# Designing a minibinder against a barstar domain protein

The target is a protein from Sphingomonadales containing a barstar domain, named for the inhibitor of the ribonuclease barnase.

Target sequence: MHTLKLDGSCWSSKEDFYDALAATLGSFSGHGRNADAFLETMVYYLHLNTIQPPYVVVVEDAPKALLPFLHDFASWVAEARQDRIDDPDWGEDIEVAVRVE

The starting minibinder has 87 residues: SPLERVSPATRRALKELRREIKRQPPSSGPPRVVEEKRARSAEELKAVVRRAIREELAKGRNVVVLVPMSEDGKTLSVVIAVQPAPQ

Modelled complex:
Amino acid sequence: MHTLKLDGSCWSSKEDFYDALAATLGSFSGHGRNADAFLETMVYYLHLNTIQPPYVVVVEDAPKALLPFLHDFASWVAEARQDRIDDPDWGEDIEVAVRVE
Amino acid sequence: SPLERVSPATRRALKELRREIKRQPPSSGPPRVVEEKRARSAEELKAVVRRAIREELAKGRNVVVLVPMSEDGKTLSVVIAVQPAPQ
């Protein structure tokens, strides 16, 4: 289990979060800056990121203005993980999560 | 603010395409990103990707990933990566 800490104290936008996430996961250079792109590479096409499950991304000290989005993103990761579990073509659980502290 | 999630219809299309990609014969070697494809609807996305699957198979390759790049409210772009198909 890898714990991947992101310091959100200097972020001013969602793009700063996505940049930090891509850097910590070692995402490929063409990776999109949107939630669905990360859901695809964190849950399905795992080999497009250097860091492989199991891991949890822990977001620390994010600005208050970003917290609703960060909680939504964490929920979307959990939903995608559950969708993979429920999909007979994929079957195997992938231990990935995002926590907002 | 930027588009965070593609439409529900597009998410369903991506799910269908993931299954089609997974059902291709097994390939070996690392995938290679070859291009970005564009689509303006879930139906166009399916058509564009299915055409890419046919075209890459004719070149001896499988399409193996779809990663959304962007959506501007009208257009979805996806990254396509390929691997050699089994002979």

The site spans helices and loops of the target. It mixes acidic residues (D36, E40, D87, D89) with aromatic and aliphatic ones (F28, Y44, Y45, L48, W76, W90), and also includes K14 and H47.

All structures and outcomes here come from computational predictions of the interface, and none is measured. Each candidate makes its changes to the running best, initially the starting design. Changed positions always belong to the binder, and target residues are marked as such.

## Candidate 1

Changing K to R at position 15, R to L at position 18 and R to Q at position 23 gives a poorer predicted binder. In the binder's first helix, L18 still lies against target Y44, Y45 and W90 but cannot form the salt bridge that R18 makes with target E40. R15 takes over that bridge, apparently without making up the loss, while position 23 has no lasting contact.

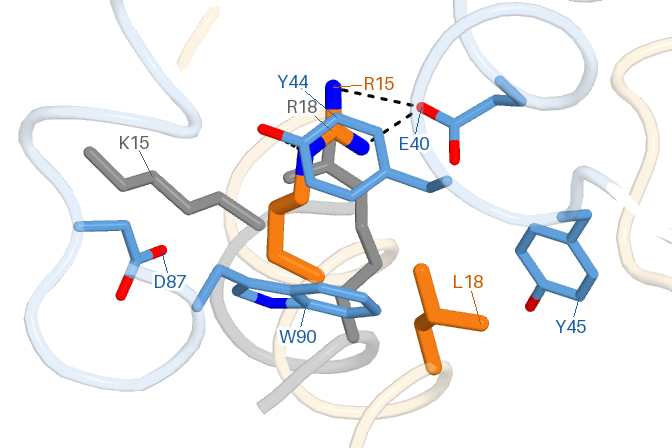
R to L at position 18 and K to R at position 15, with old side chains gray, new ones orange, and target E40, Y44, Y45, D87 and W90 blue. Only one of the repeated predictions is pictured each time, with dashes for its possible hydrogen bonds; only those that persist from model to model count as bonds in the text.

## Candidate 2

With R to Y at position 11, R to H at position 19 and K to I at position 22, the design ranks about the same, and the changes are not kept. H19 replaces salt bridges to target D87 and D89 with hydrogen bonds, I22 rests on target W90 as the lysine does, and Y11 adds a hydrogen bond to target D83. This part of the helix seems tolerant when similar contacts survive.

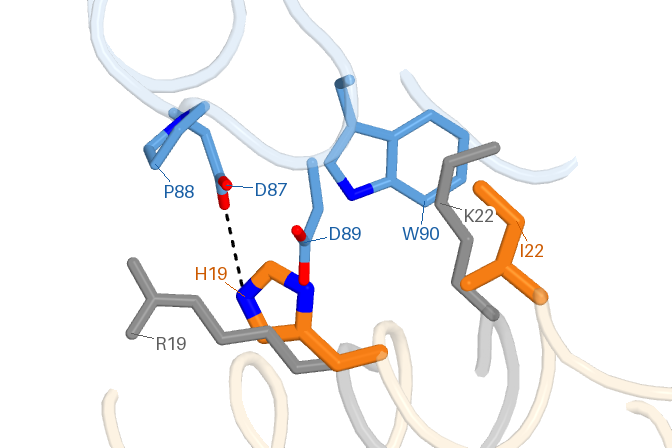
R to H at position 19 and K to I at position 22, beside target D87, D89 and W90.

## Candidate 3

R to V at position 5 and V to L at position 64 make the modelled interaction much weaker. In the binder's N-terminal loop, R5 pairs with target D36 and lies along target L39 and W76. Short, uncharged valine keeps only the tryptophan contact, and the backbone hydrogen bond from binder V6 to target D36 also goes. These losses probably outweigh the new contact between L64 and target L48.

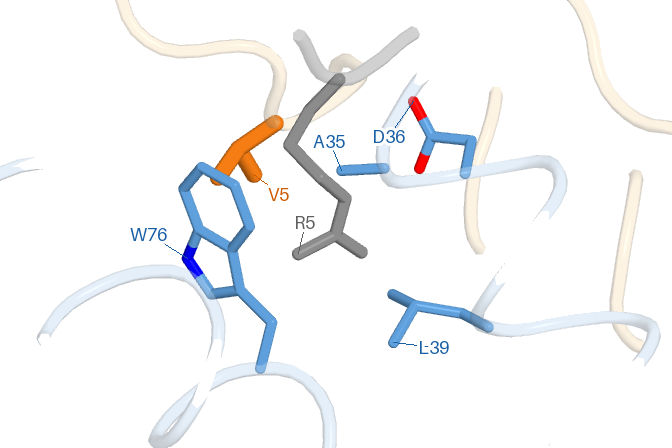
R to V at position 5, with target A35, D36, L39 and W76.

## Candidate 4

The pairing of S to W at position 1 and V to N at position 6 ranks lower. W1 finds no stable partner, while N6 keeps the backbone hydrogen bond to target D36 and adds another bond to it. Binder R19 loses its bridge to target D87, but the local contacts do not explain the drop.

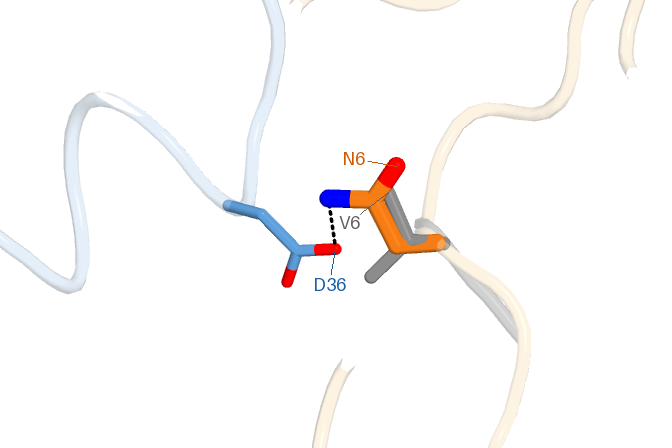
V to N at position 6, next to target D36.

## Candidate 5

Together, E to Y at position 4 and M to P at position 69 are computed to be unfavorable. E4 forms a salt bridge with target K14, hydrogen-bonds to target Y18 and sits against target F69 and W76. Tyrosine trades all of this for contact with target L39, which likely costs more than P69 gains against target N34 and D36.

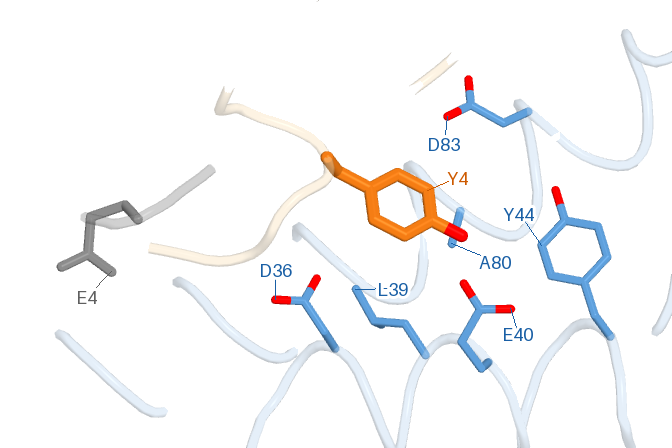
E to Y at position 4 near target D36, L39 and E40, with the old binder overlaid on the new pose.

## Candidate 6

This candidate carries E to S at position 4 and V to I at position 79, and it ranks lower. Serine holds none of the glutamate's contacts, perhaps because it is too short, and binder V6 loses its backbone bond to target D36. On the third strand, position 79 only grazes target G30 with either side chain.

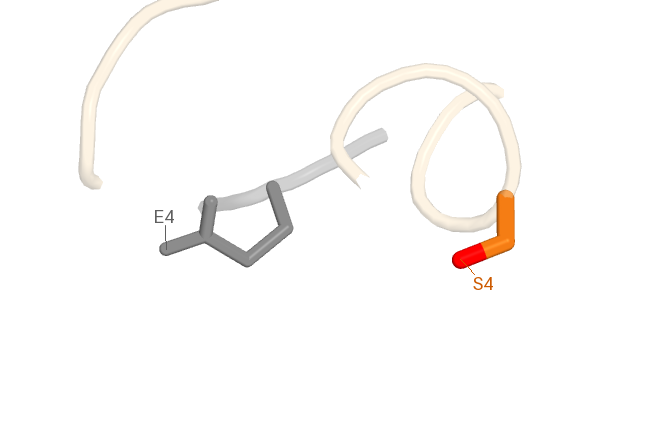
E to S at position 4, with the old binder overlaid on the new pose and no target residue near enough to draw.

## Candidate 7

V to I at position 34 and L to E at position 66 leave the modelled interaction essentially unchanged. Position 34 stays out of the interface. On the second strand, L66 hardly meets the target, whereas E66 settles against target F28, H31, A37 and T41 and hydrogen-bonds to target H31 and the G32 backbone. The cost of stripping water from a carboxylate may cancel these gains. Neither change is kept.

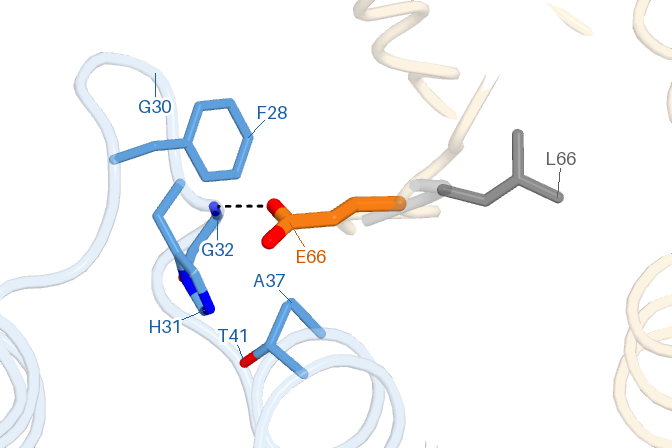
L to E at position 66 among target F28, H31, G32, A37 and T41, with the old binder overlaid on the new pose.

## Candidate 8

Combining R to V at position 18 with P to Y at position 68 yields a far poorer predicted binder. The complex cannot be modelled reliably, so the new contacts are unknown. Losing the hold of R18 on target E40 and the nearby aromatics could be responsible, as could a bulky ring near target N34 and D36.

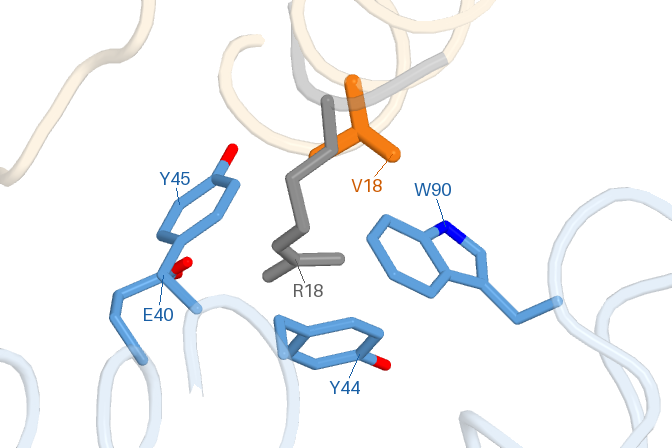
R to V at position 18, with the variant placed on the earlier pose beside target E40, Y44, Y45 and W90.

## Candidate 9

After E to H at position 4, K to M at position 15 and V to L at position 79, the design ranks far lower. M15 reaches target Y44 and D87, but H4 and L79 have no steady partners and the binder shifts. Binder R5 and V6 both lose their polar bonds to target D36, which suggests that the loop's contacts depend on one another.

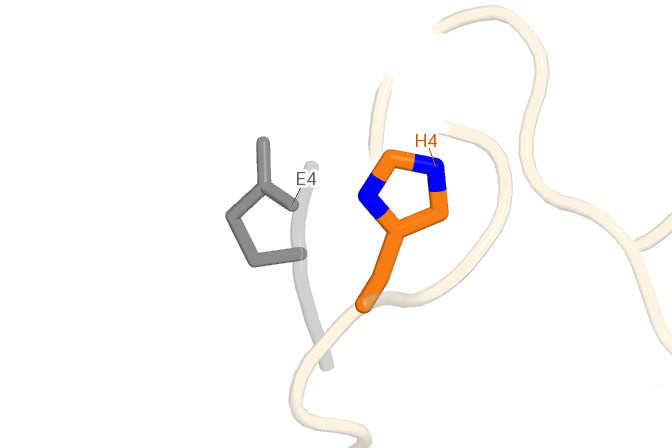
E to H at position 4, with the old binder superimposed on the new pose and no target residue within drawing range.

## Candidate 10

R to N at position 5, R to I at position 18 and V to A at position 65 are computed to be strongly unfavorable. No trustworthy pose emerges. Removing the arginines that pair with target D36 and E40 is a plausible cause, though trimming V65, which touches target L48, may contribute.

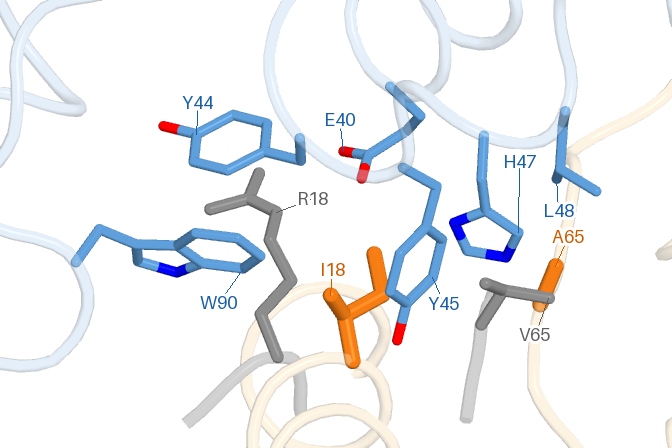
R to I at position 18 and V to A at position 65, with target E40, Y44, Y45, L48 and W90.

## Candidate 11

With V to W at position 64 and M to S at position 69, the candidate ranks about level with the running best and is not adopted. Valine only brushes target Y45, while tryptophan spreads over target Y45, H47 and L48. Position 69 remains marginal, and binder R19 loses its bridge to target D87. There appears to be room for a large ring at position 64, without a net gain here.

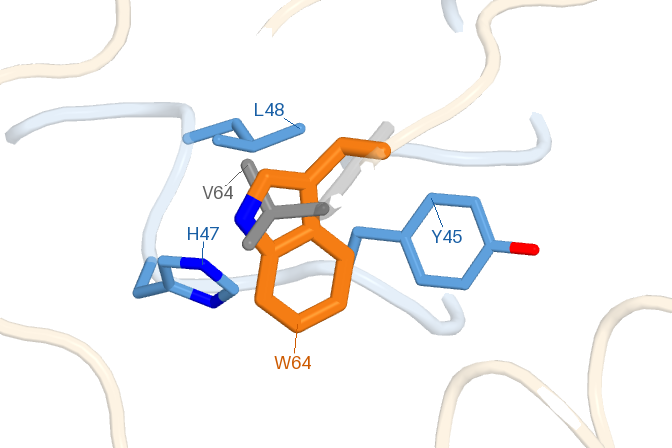
V to W at position 64 against target Y45, H47 and L48, with the old binder overlaid on the new pose.

## Candidate 12

The changes are V to I at position 64, P to E at position 68 and A to P at position 85, and the modelled interaction gets weaker. I64 covers target Y45, H47 and L48, E68 hydrogen-bonds to target N34, and P85 has no lasting contact. However, the binder moves and its E4 lets go of target K14 and Y18, which may outweigh the additions.

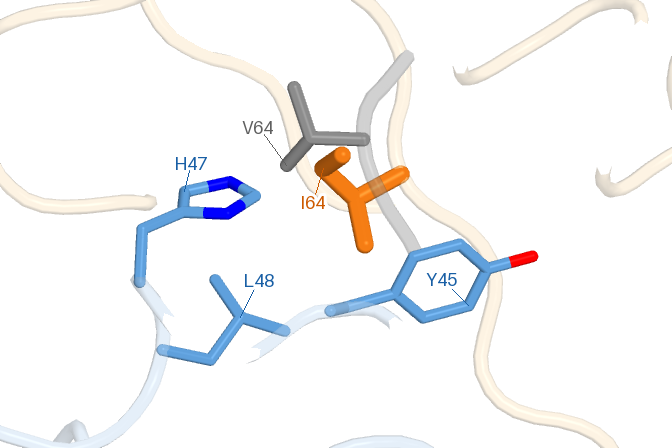
V to I at position 64 by target Y45, H47 and L48, with the old binder superimposed on the new pose.

## Candidate 13

V to H at position 6, R to V at position 18 and M to R at position 69 produce a much poorer predicted binder. H6 adds a hydrogen bond to target D36, and R69 stays peripheral. V18 scarcely reaches target E40 and Y45, so the loss of arginine's salt bridge and aromatic packing is the likeliest cause.

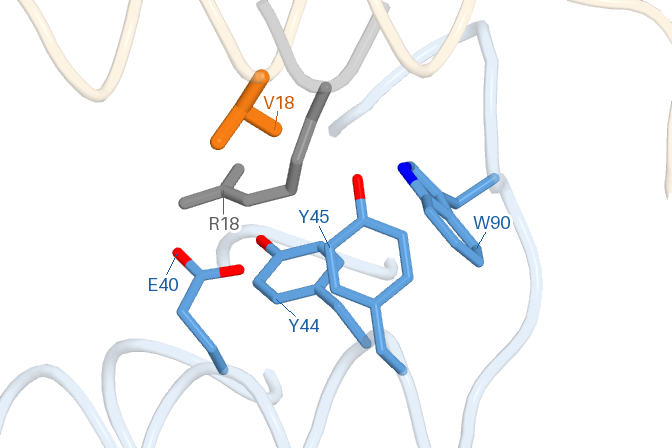
R to V at position 18, facing target E40, Y44, Y45 and W90.

## Candidate 14

A design with R to V at position 5, K to G at position 22 and L to I at position 66 ranks far lower. V5 again keeps only target W76, and G22 nearly loses target W90. Glycine may also loosen the helix. I66 gains contact with target F28, A37 and L48, evidently too little to compensate.

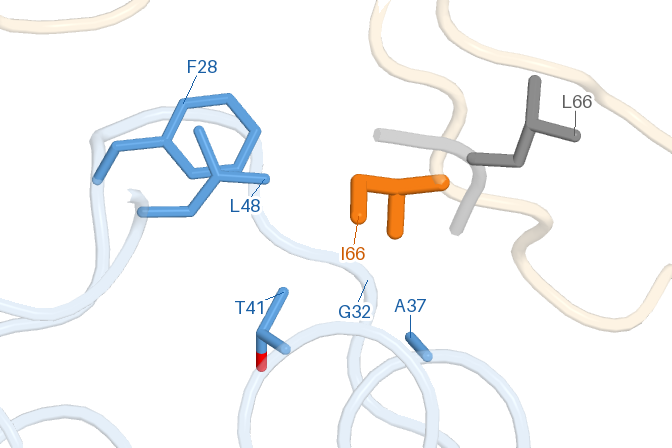
L to I at position 66 near target F28, A37 and L48, with the old binder overlaid on the new pose.

## Candidate 15

S to P at position 27 and V to P at position 65 give a better predicted binder, which becomes the running best. P27, in a loop, comes just within reach of target H47, while P65 gives up valine's packing against target L48 and skims target Y45. These contacts do not explain the gain. Proline restricts the backbone, so either change might steady a suitable shape.

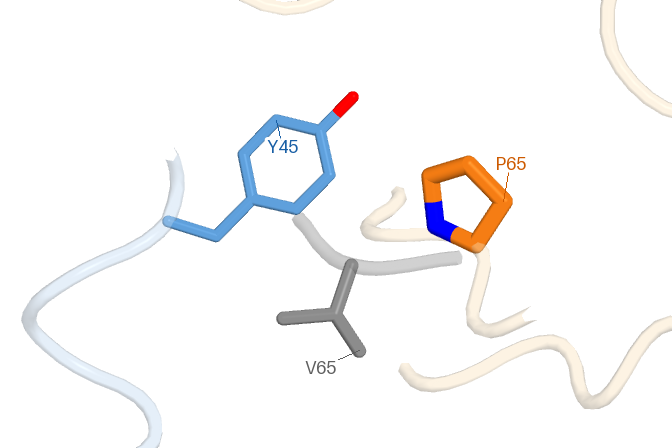
V to P at position 65 beside target Y45, with the old binder overlaid on the new pose.

## Candidate 16

I to E at position 21 and V to H at position 79 weaken the modelled interaction relative to the new running best. H79 gains a hydrogen bond to the backbone of target G30. E21 lies against target Y45 as isoleucine does, but a negative charge may be unwelcome beside that ring on an already acidic surface.

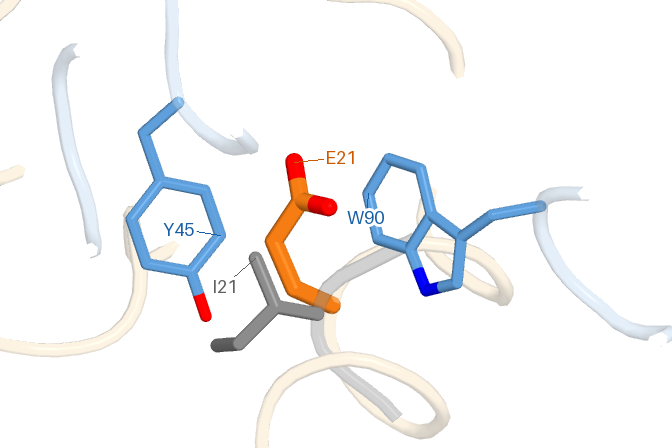
I to E at position 21, with target Y45 and W90.

## Candidate 17

Together, E to N at position 4, V to F at position 64 and P to G at position 68 are computed to be favorable, and all are carried forward. N4 replaces the salt bridge to target K14 with a hydrogen bond and stays against target W76, partners that tyrosine, serine and histidine fail to keep. F64 offers target Y45 and L48 a broader surface than valine, while G68 hardly touches target N34. Elsewhere, binder P27, V33 and P65 settle against target H47, G30 and Y45, respectively. No single change can be credited.

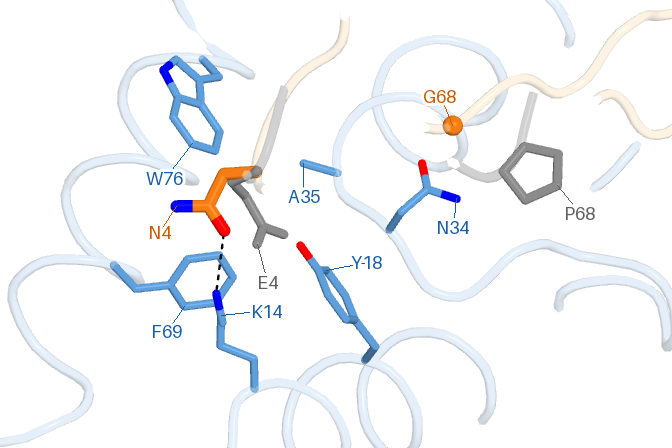
E to N at position 4 and P to G at position 68, with target K14, Y18, N34, F69 and W76.

## Candidate 18

With I to F at position 21, V to L at position 33 and V to L at position 67, the design ranks far lower. F21 adds target W90 to its contact with target Y45, but L33 draws back from target F28 and G30, and position 67 remains marginal. The binder shifts, detaching its N4 from target K14 and W76. The larger side chains may disturb an already close fit.

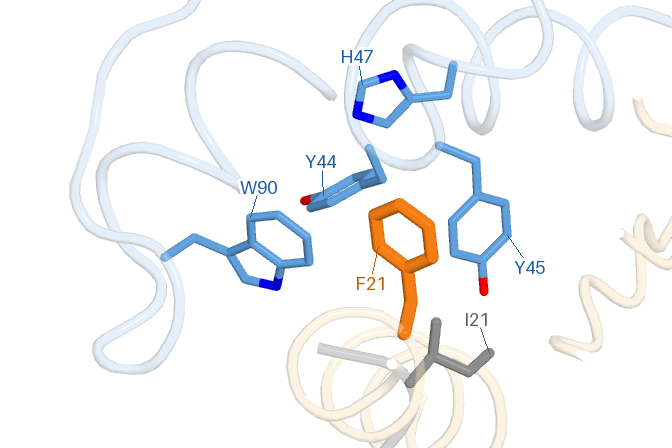
I to F at position 21, among target Y44, Y45, H47 and W90.

## The best design and what the target wants

The best design is candidate 17: SPLNRVSPATRRALKELRREIKRQPPPSGPPRVVEEKRARSAEELKAVVRRAIREELAKGRNVFPLVGMSEDGKTLSVVIAVQPAPQ

It differs from the start by N4, P27, F64, P65 and G68, ranks far higher, and has a confidently predicted interface.

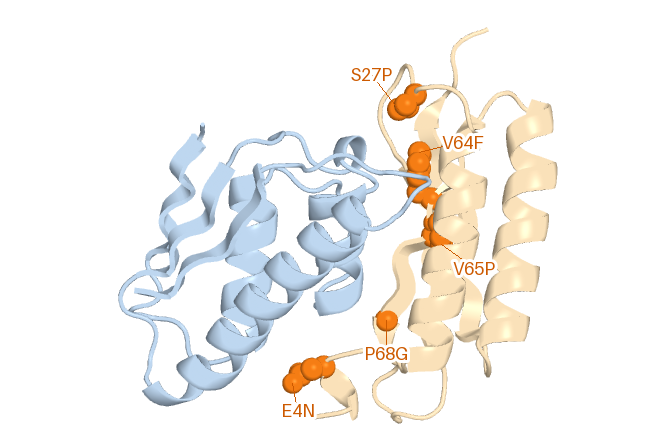
The final complex, with the target pale blue, the binder pale orange and side chains that differ from the start as orange spheres.

The predictions favor arginine at binder positions 5 and 18, where a long, positive side chain can pair with an acid while lying against aromatic rings. R5 meets target D36 and W76, supported by the backbone of binder V6, and R18 meets target E40, Y44, Y45 and W90. Every candidate replacing either arginine ranks lower, although each also carries other changes. Position 4 appears to suit a polar residue that reaches target K14, such as asparagine or glutamate. Positions 19 and 22 seem more forgiving.

Around these anchors, the favored design uses nonpolar packing: binder I21, F64 and P65 on target Y45, and binder P31, V33, L66 and A81 on target F28. The predictions also favor the prolines at positions 27 and 65 as a pair. They argue against shortening the anchoring arginines and, more tentatively, against an acid at position 21 or enlarging positions 21, 33 and 67 together. Extra contacts bring no predicted benefit in these candidates when the N-terminal loop loses its hold on the target.